Student: One phenylalanine on a helix of the target has nanobody side chains gathered all around it. The target is an XRE family transcriptional regulator from Clostridia, with this sequence: MNNTLGDKIKHLLFLRSMKQADLVKVSGVSKATISELINNKQKNPSIETIEKIAKALRVSPLYFLEENAVTPLEVAPHLPQHIREFILNSENMDYIVLAHKLKSKNLPVEVMEKIIESYESLIQNKKYANS

The starting nanobody is: QVQLVESGGGLVQAGGSLRLSCAASESISSIHLMGWFRQAPGPEREFVATISIKGGITYYRNSVKGRFTISRDNAKNTVYLQMNNMKPEDTAVYYCAALKNPGGNPDEYEIYWGQGTQVTVSS

Modelled complex:
């Protein structure tokens, strides 16, 4: 059984010992909107609404956007700031999904690093060839 | 309205095990989430483990993964926390908590808390 968007929000509020009013205050999303989401009356909020809620609850927006995500994607506070910002930015969702897919295929990090180096070498050679 | 009663706390040597129980005053089938939280002197109360009652989905604090297991028995209206390989850092007051599904009232989101049970791990 898949968790609804409202269930995911309620779980995070439970984990954070937060009330709905705290989420309203921190996220800037209206009380009416949060109530509708929590009660599963609104199932397709805007991406901006999802980002505000995700940031307030310190999770990746991917947790709310992935239909099959059943556990939170918490952003650990001890991570470097640029990594936290990367994870919280919805523009980077495709990279996060790709990284997860590569991990699910059991590709070692070293292999991924070599692929990146090969691509960089190709682009560098193309740049010199065209200059 | 939901009353939660914890039991099973006590003193245990490091490496030992304890099982906490949380009995609910009503059927847990009406409860959305239950979980265990703990509070040591100084730090704020922190979650330990949660379980969704309908789906049985569990979630753990990283420091207890592999050592603690949360489970439920719907027939007994009880949630358990099995704590193995305990460490002195697990010493805290452990609280059971429940989140009922608010139904149709958007302003009735409430977390119900037990009174807590002391767990002490001696080195």
């Amino acid at each position: 059984m898949n968790n609804t968007l409202g269930d995911k929000i309620k779980h995070l509020l439970f984990l954070r010992s937060m009330k709905q009013a705290d989420l309203v205050k921190v996220s800037g999303v209206s009380k009416a909107t949060i109530s509708e989401l929590i009660n599963n009356k609104q199932k397709n909020p805007s991406i901006e609404t999802i980002e505000k809620i995700a940031k307030a609850l310190r999770v990746s927006p991917l947790y709310f956007l992935e239909e099959n995500a059943v556990t939170p994607l918490e952003v650990a506070p001890h991570l470097p700031q640029h990594i936290r910002e990367f994870i919280l930015n919805s523009e980077n969702m495709d990279y996060i999904v790709l990284a997860h897919k590569l991990k699910s295929k059991n590709l070692p990090v070293e292999v991924m690093e070599k692929i990146i180096e090969s691509y960089e070498s190709l682009i560098q050679n193309k740049k010199y060839a065209n200059s | 309205q939901v009353q939660l009663v914890e039991s099973g706390g006590g003193l245990v040597q490091a490496g030992g095990s304890l099982r906490l129980s949380c009995a609910a005053s009503e059927s847990i089938s009406s409860i959305h989430l239950m979980g265990w939280f703990r509070q040591a002197p100084g730090p704020e109360r922190e979650f330990v483990a949660t379980i969704s009652i309908k789906g049985g989905i569990t979630y753990y604090r990283n420091s207890v993964k592999g050592r603690f297991t949360i489970s439920r028995d719907n027939a007994k209206n009880t949630v358990y926390l099995q704590m193995n390989n305990m460490k002195p850092e697990d010493t805290a007051v452990y609280y059971c908590a429940a989140l009922k599904n608010p139904g149709g009232n958007p302003d009735e989101y409430e977390i119900y808390w037990g009174q807590g049970t002391q767990v002490t791990v001696s080195s």

How do they meet?

Tutor: All the structures and binding effects here are a model's presumably reasonable estimates, and none is a measurement. That residue is the target's Phe14, and the binder's Leu33, Phe37, Thr50, Ala97, Leu99 and Ile111 pack against it. Thr50 also hydrogen-bonds to target His11, while binder Phe47 and Tyr59 cover target Leu15.

Student: Does S52A, in CDR2, hurt binding?

Tutor: Yes, it is predicted to, and the model cannot place this variant confidently. Binder Ser52 has no steady contact with the target, so the contacts don't explain the loss. The starting design remains the current lead.

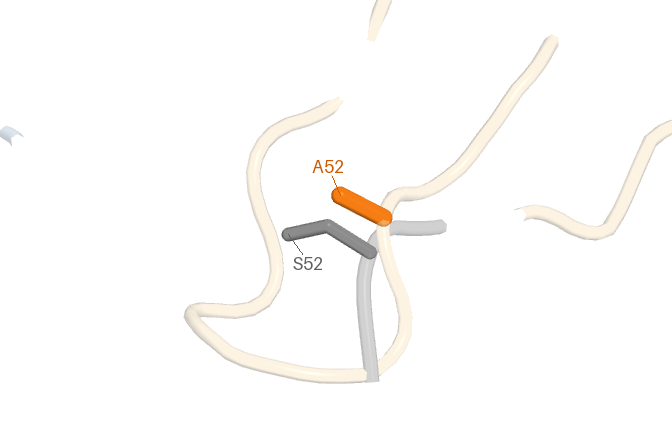
S52A, with the old side chain gray and the new one orange; target residues are blue in these close-ups, but none is near enough to appear here. These views use one predicted model apiece and draw its polar contacts as dashes; a bond that most other predictions lack is treated as absent in the text.

Student: In the model, does H32Y tighten or loosen the complex?

Tutor: It tightens the modelled complex. Binder His32, in CDR1, packs on target Asp7 and Lys10. Tyrosine keeps that packing and adds a hydrogen bond to Asp7, plausibly because its hydroxyl reaches farther. CDR3 shifts too: binder Glu108 meets target Gln20, and Tyr109 trades target Leu13 for Ile38 while its backbone bonds to Gln20. Binder Tyr59 loses its hydrogen bond to target Glu74. The gain may therefore involve more than the new tyrosine's own contacts. H32Y is carried forward.

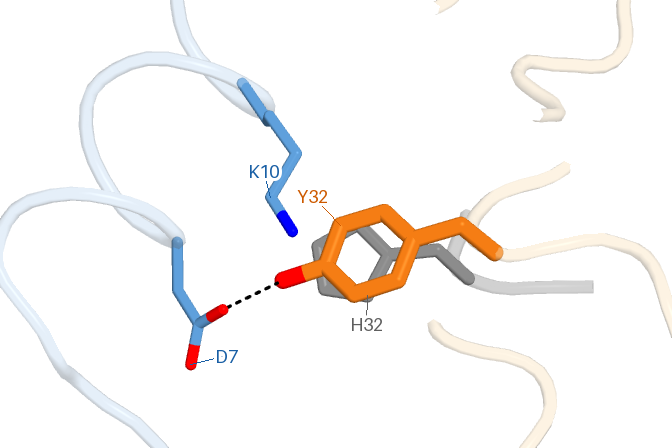
H32Y beside target Asp7 and Lys10.

Student: Would the L99V variant be preferred over the current lead?

Tutor: No, the lead is predicted to bind far better, and the variant finds no reliable position. Binder Leu99, in CDR3, packs on target Lys10 and Phe14. Valine is also hydrophobic, but it is shorter and branches next to the backbone, so it probably cannot reach across both.

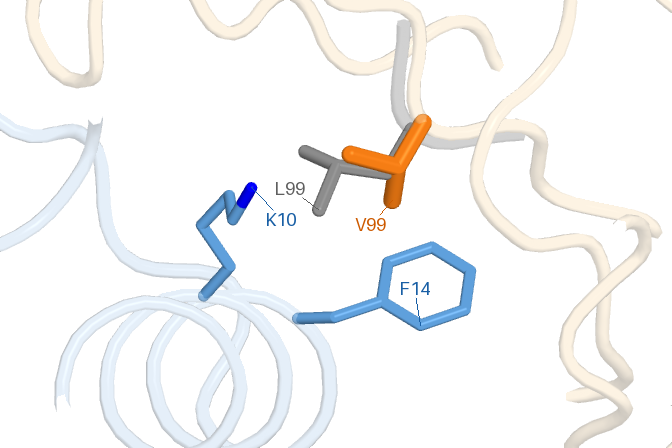
L99V overlaid on the lead's pose, with target Lys10 and Phe14.

Student: Does L33F, in CDR1, hurt binding?

Tutor: Yes, predicted binding is weaker. Binder Leu33 packs on target His11 and Phe14, and phenylalanine extends that to Lys10. Binder Asp107 also gains a hydrogen bond to target Asn39. But the neighboring Tyr32 loses its bond to Asp7 and its packing on Lys10, and binder Glu108 leaves Gln20. In this background, those losses may outweigh what the ring adds. Leu33 stays.

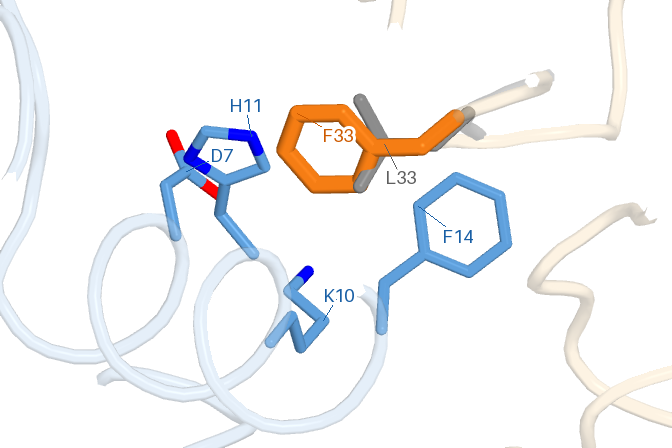
L33F among target Asp7, Lys10, His11 and Phe14.

Student: Does L33P tighten or loosen the modelled complex?

Tutor: It loosens it greatly, with no dependable arrangement predicted. Proline lacks leucine's reach toward target His11 and Phe14. It also restricts the backbone and has no amide hydrogen, so it may distort the end of CDR1.

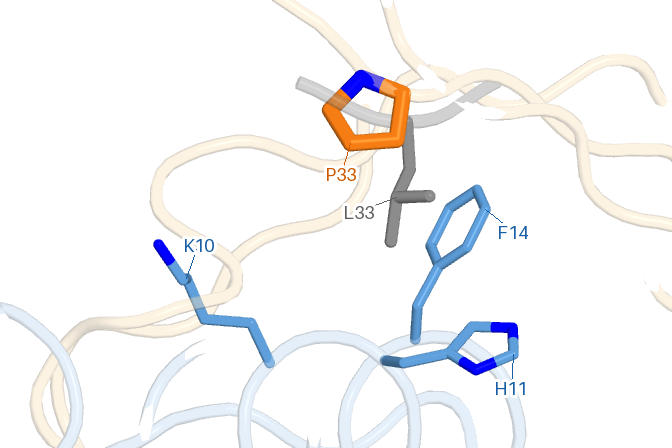
L33P superimposed on the lead's pose, near target Lys10, His11 and Phe14.

Student: Would G35Y be preferred for engaging the target?

Tutor: No, the lead is expected to bind much better, and the model cannot settle on a complex for the variant. Binder Gly35, in CDR1, only grazes target Phe14. Having no side chain may be its contribution: a tyrosine here would probably occupy the space that the target's ring needs.

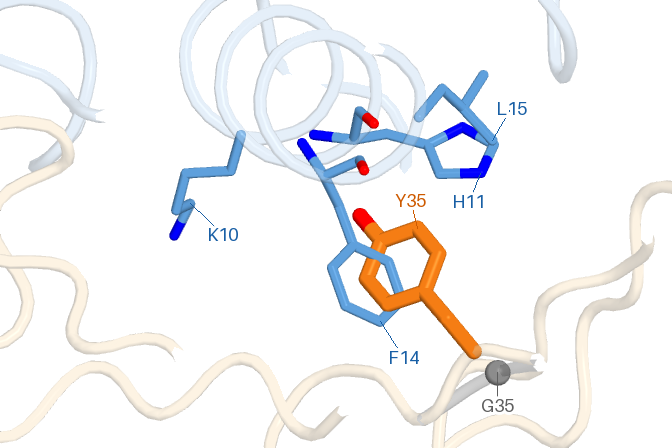
G35Y laid onto the lead's pose, with target Lys10, His11, Phe14 and Leu15.

Student: Does Y59I hurt binding?

Tutor: Yes, severely in the prediction, and the variant's placement is uncertain. Binder Tyr59, in CDR2, lies against target His11, Leu15, Thr71 and Pro72. A broad, flat ring can bridge those separate stretches of the target's chain, whereas compact isoleucine probably cannot.

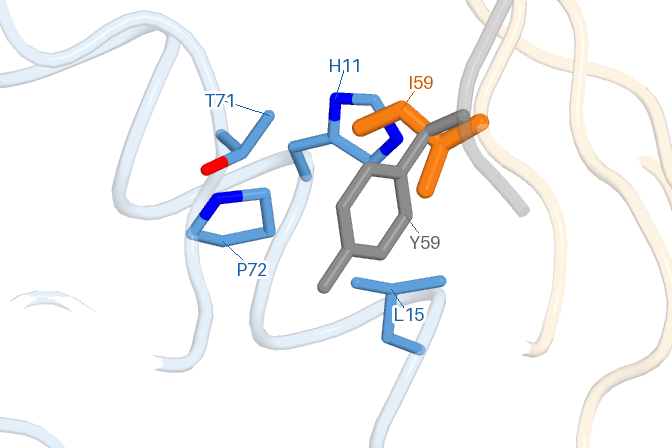
Y59I with target His11, Leu15, Thr71 and Pro72.

Student: What does A98W do to the modelled complex, tighten or loosen it?

Tutor: It loosens it sharply, leaving no trustworthy predicted pose. Binder Ala98, at the base of CDR3, just brushes target Phe14. It sits between Ala97 and Leu99, which both pack on that ring, so a bulky tryptophan may disturb how they are held.

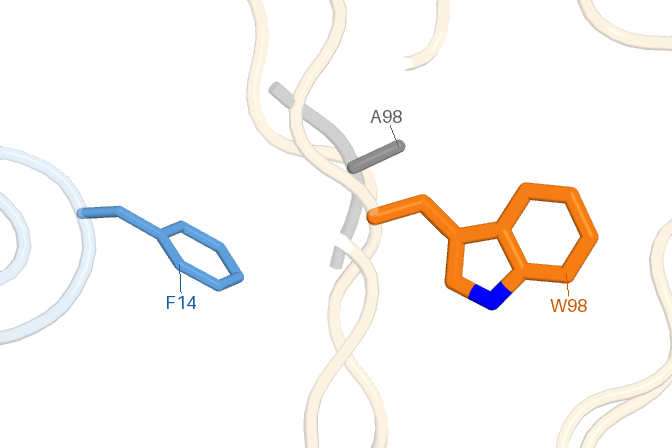
A98W near target Phe14.

Student: Would L33V+D107N be preferred over the current lead?

Tutor: No, the lead's predicted binding is far better, and the variant has no clear docking position. Valine shortens the binder side chain that meets target His11 and Phe14. Asparagine removes the charge from binder Asp107, a CDR3 residue in only faint contact with target Ser35 and Asn39. Lost packing at position 33 is a plausible cause, but neither substitution appears alone, so their effects cannot be separated.

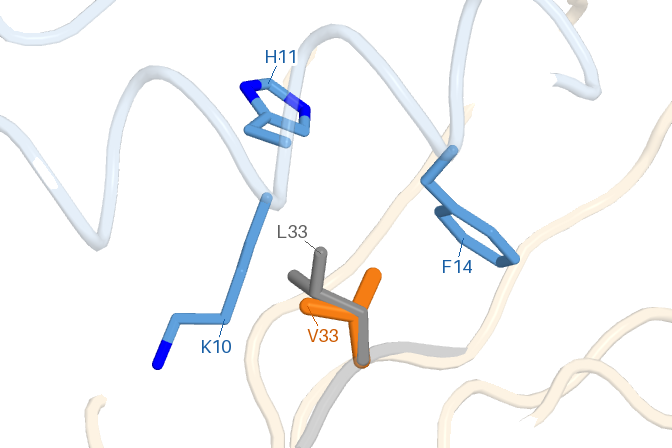
L33V from the paired variant, overlaid on the lead's pose with target Lys10, His11 and Phe14.

Student: Does A97W hurt binding?

Tutor: Yes, the predicted loss is large, and no convincing complex forms. Binder Ala97 already packs on target Phe14 with just a methyl group. Tryptophan offers more hydrophobic surface, but here it would probably collide with the very ring that alanine accommodates.

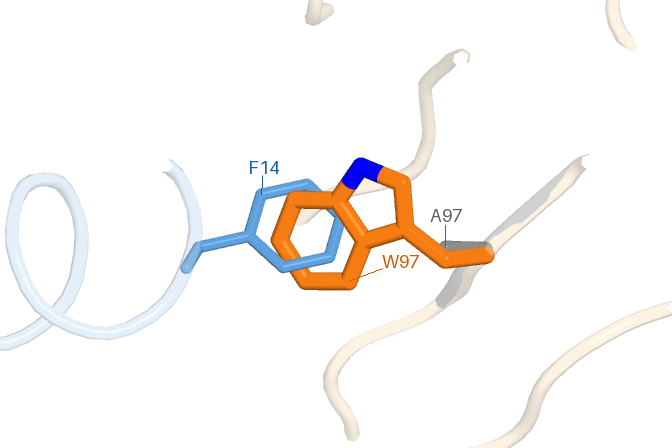
A97W superimposed on the lead's pose, beside target Phe14.

Student: Does L33W+Y59I tighten or loosen the modelled complex?

Tutor: It loosens it greatly, and the model cannot position the variant with confidence. Y59I again removes the ring covering target His11, Leu15, Thr71 and Pro72, which is very costly even alone. Tryptophan in place of binder Leu33, against His11 and Phe14, doesn't rescue it, but its own effect remains unknown.

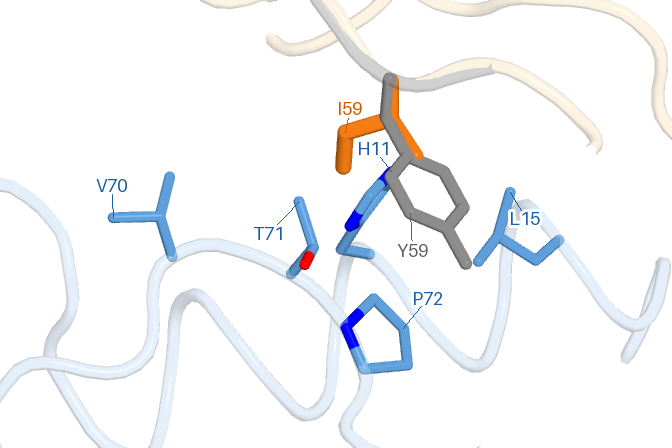
Y59I from the paired variant, laid onto the lead's pose with target His11, Leu15, Val70, Thr71 and Pro72.

Student: Would G35M be preferred for engaging the target?

Tutor: No, the lead is again predicted to bind far better, and the variant has no reliable placement. Methionine is slimmer and more flexible than tyrosine, yet fares similarly. Together, they suggest that binder position 35 has little room for a long side chain next to target Phe14.

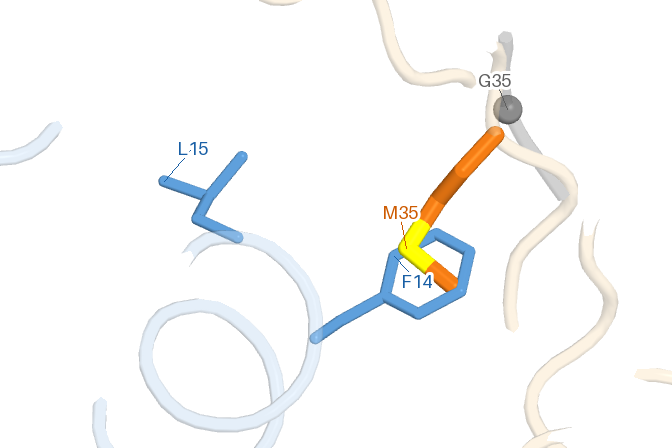
G35M overlaid on the lead's pose, near target Phe14 and Leu15.

Student: Does Y109V, in CDR3, hurt binding?

Tutor: No, it is predicted to help. In the current lead, binder Tyr109 packs on target Lys10 and Ile38, and its backbone hydrogen-bonds to Gln20. Valine gives up Ile38 but keeps the rest, and the backbone of binder Asp107 gains hydrogen bonds to target Gln20 and Ser35. The smaller side chain may let the loop settle closer to these polar residues. Although binder Tyr32 loses its bond to Asp7, this variant becomes the current lead, carrying H32Y+Y109V.

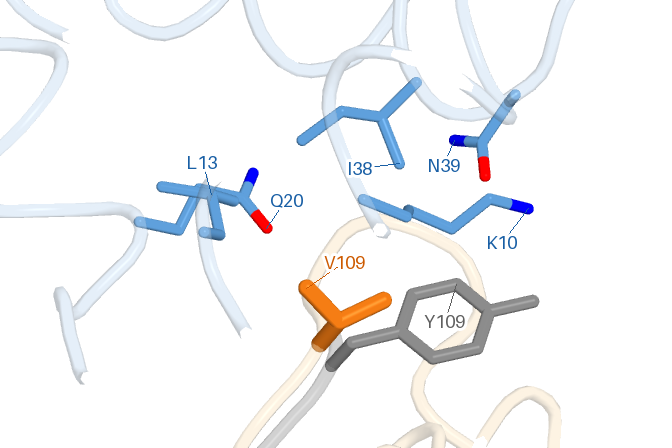
Y109V among target Lys10, Leu13, Gln20, Ile38 and Asn39.

Student: In the model, does L33F+G103R tighten or loosen the complex?

Tutor: It tightens the modelled complex. Binder Phe33 keeps leucine's contacts with target His11 and Phe14 and adds Lys10, while binder Tyr59 picks up target Leu73. Position 103, in CDR3, has no steady target contact as either glycine or arginine.

L33F alone lowers predicted binding in the earlier background, where it costs Tyr32 its bond to Asp7. That bond is already gone from this lead, so the ring may now have less to disrupt. Arginine might also act indirectly on the loop, so neither substitution can take the credit alone. Both join the current lead.

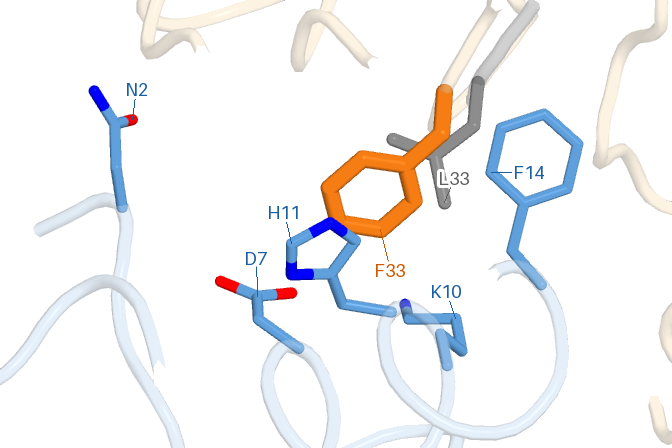
L33F from the paired variant, with target Asn2, Asp7, Lys10, His11 and Phe14.

Student: Would S52A be preferred over this lead?

Tutor: No, neither is predicted to bind appreciably better. Binder position 52 makes no steady target contact with serine or alanine. The substitution's cost in the starting design evidently depends on the background, for reasons the contacts don't show. Ser52 stays.

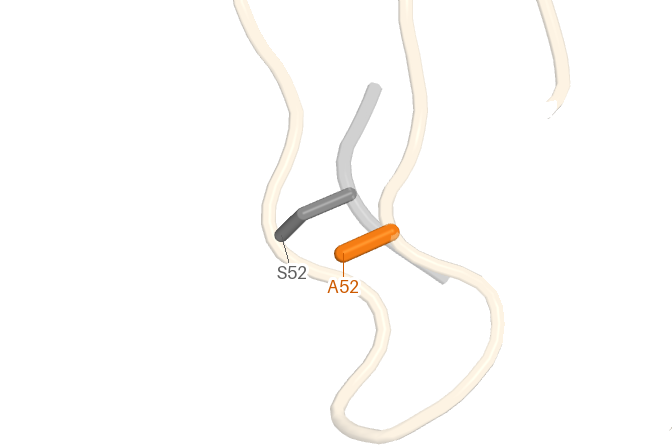
S52A, with no target residue close enough to be drawn.

Student: Does S52A+I57T hurt binding?

Tutor: No, predicted binding is essentially unchanged. Binder Ile57, in CDR2, packs on target Val70, and threonine, which is similarly branched, keeps that contact. Ala52 grazes target Asn2, and the backbone of binder Lys54 gains a hydrogen bond to it, without a clear benefit. The lead is retained.

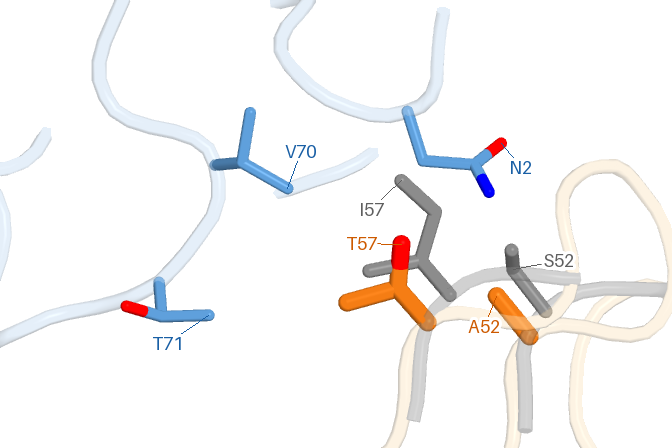
S52A+I57T near target Asn2, Val70 and Thr71.

Student: Does S52A+G55S tighten or loosen the modelled complex?

Tutor: Neither; the modelled binding is about the same. Binder Gly55, in CDR2, has only a marginal contact with target Asn2, and neither Ser55 nor Ala52 contacts the target steadily. This edge of the interface seems tolerant of small changes, and the pair is not carried forward.

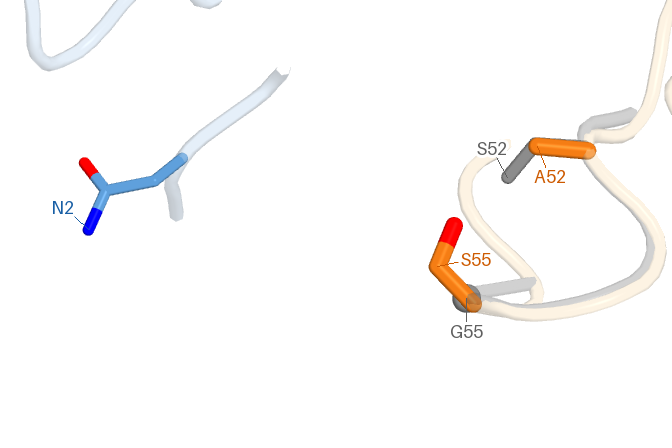
S52A+G55S near target Asn2.

Student: Which design comes out best overall?

Tutor: The one with H32Y+L33F+G103R+Y109V. It is predicted to bind far better than the start, and the model is confident of its interface. Its sequence is: QVQLVESGGGLVQAGGSLRLSCAASESISSIYFMGWFRQAPGPEREFVATISIKGGITYYRNSVKGRFTISRDNAKNTVYLQMNNMKPEDTAVYYCAALKNPRGNPDEVEIYWGQGTQVTVSS

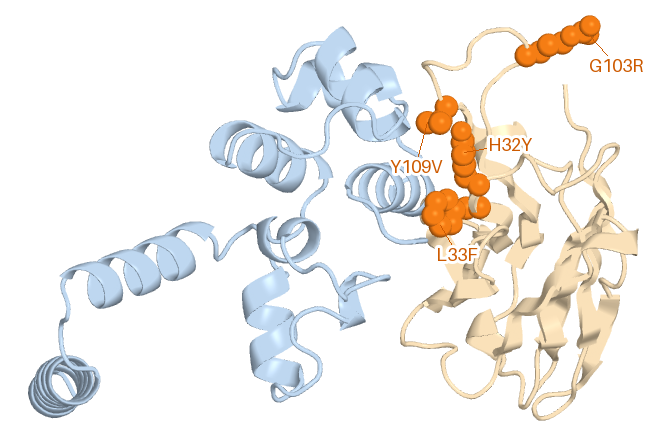
The whole final complex, with the target pale blue, the binder pale orange and the side chains that differ from the start as orange spheres.

Student: So what does this target want from a binder?

Tutor: The predictions favor a largely hydrophobic pocket around target Phe14, lined by binder Phe33, Phe37, Thr50, Ala97, Leu99 and Ile111, with Thr50 also hydrogen-bonding to target His11. They favor keeping Gly35, Ala97 and Ala98 small, and keeping leucine's reach at position 99.

Around that pocket, they favor aromatic rings: binder Tyr32 against target Lys10, and Tyr59 across His11, Leu15 and Thr71 to Leu73, with Phe47 also covering Leu15. Position 33 takes leucine or phenylalanine depending on the background, and the best design pairs phenylalanine with Arg103. In CDR3, compact Val109 is preferred to tyrosine, with the loop's backbone bonding to target Gln20 and Ser35.

The predictions argue against bulky side chains at binder positions 35, 97 and 98, proline at 33, valine at 99 and isoleucine at 59. The small changes tried at 52, 55 and 57 offer no predicted gain.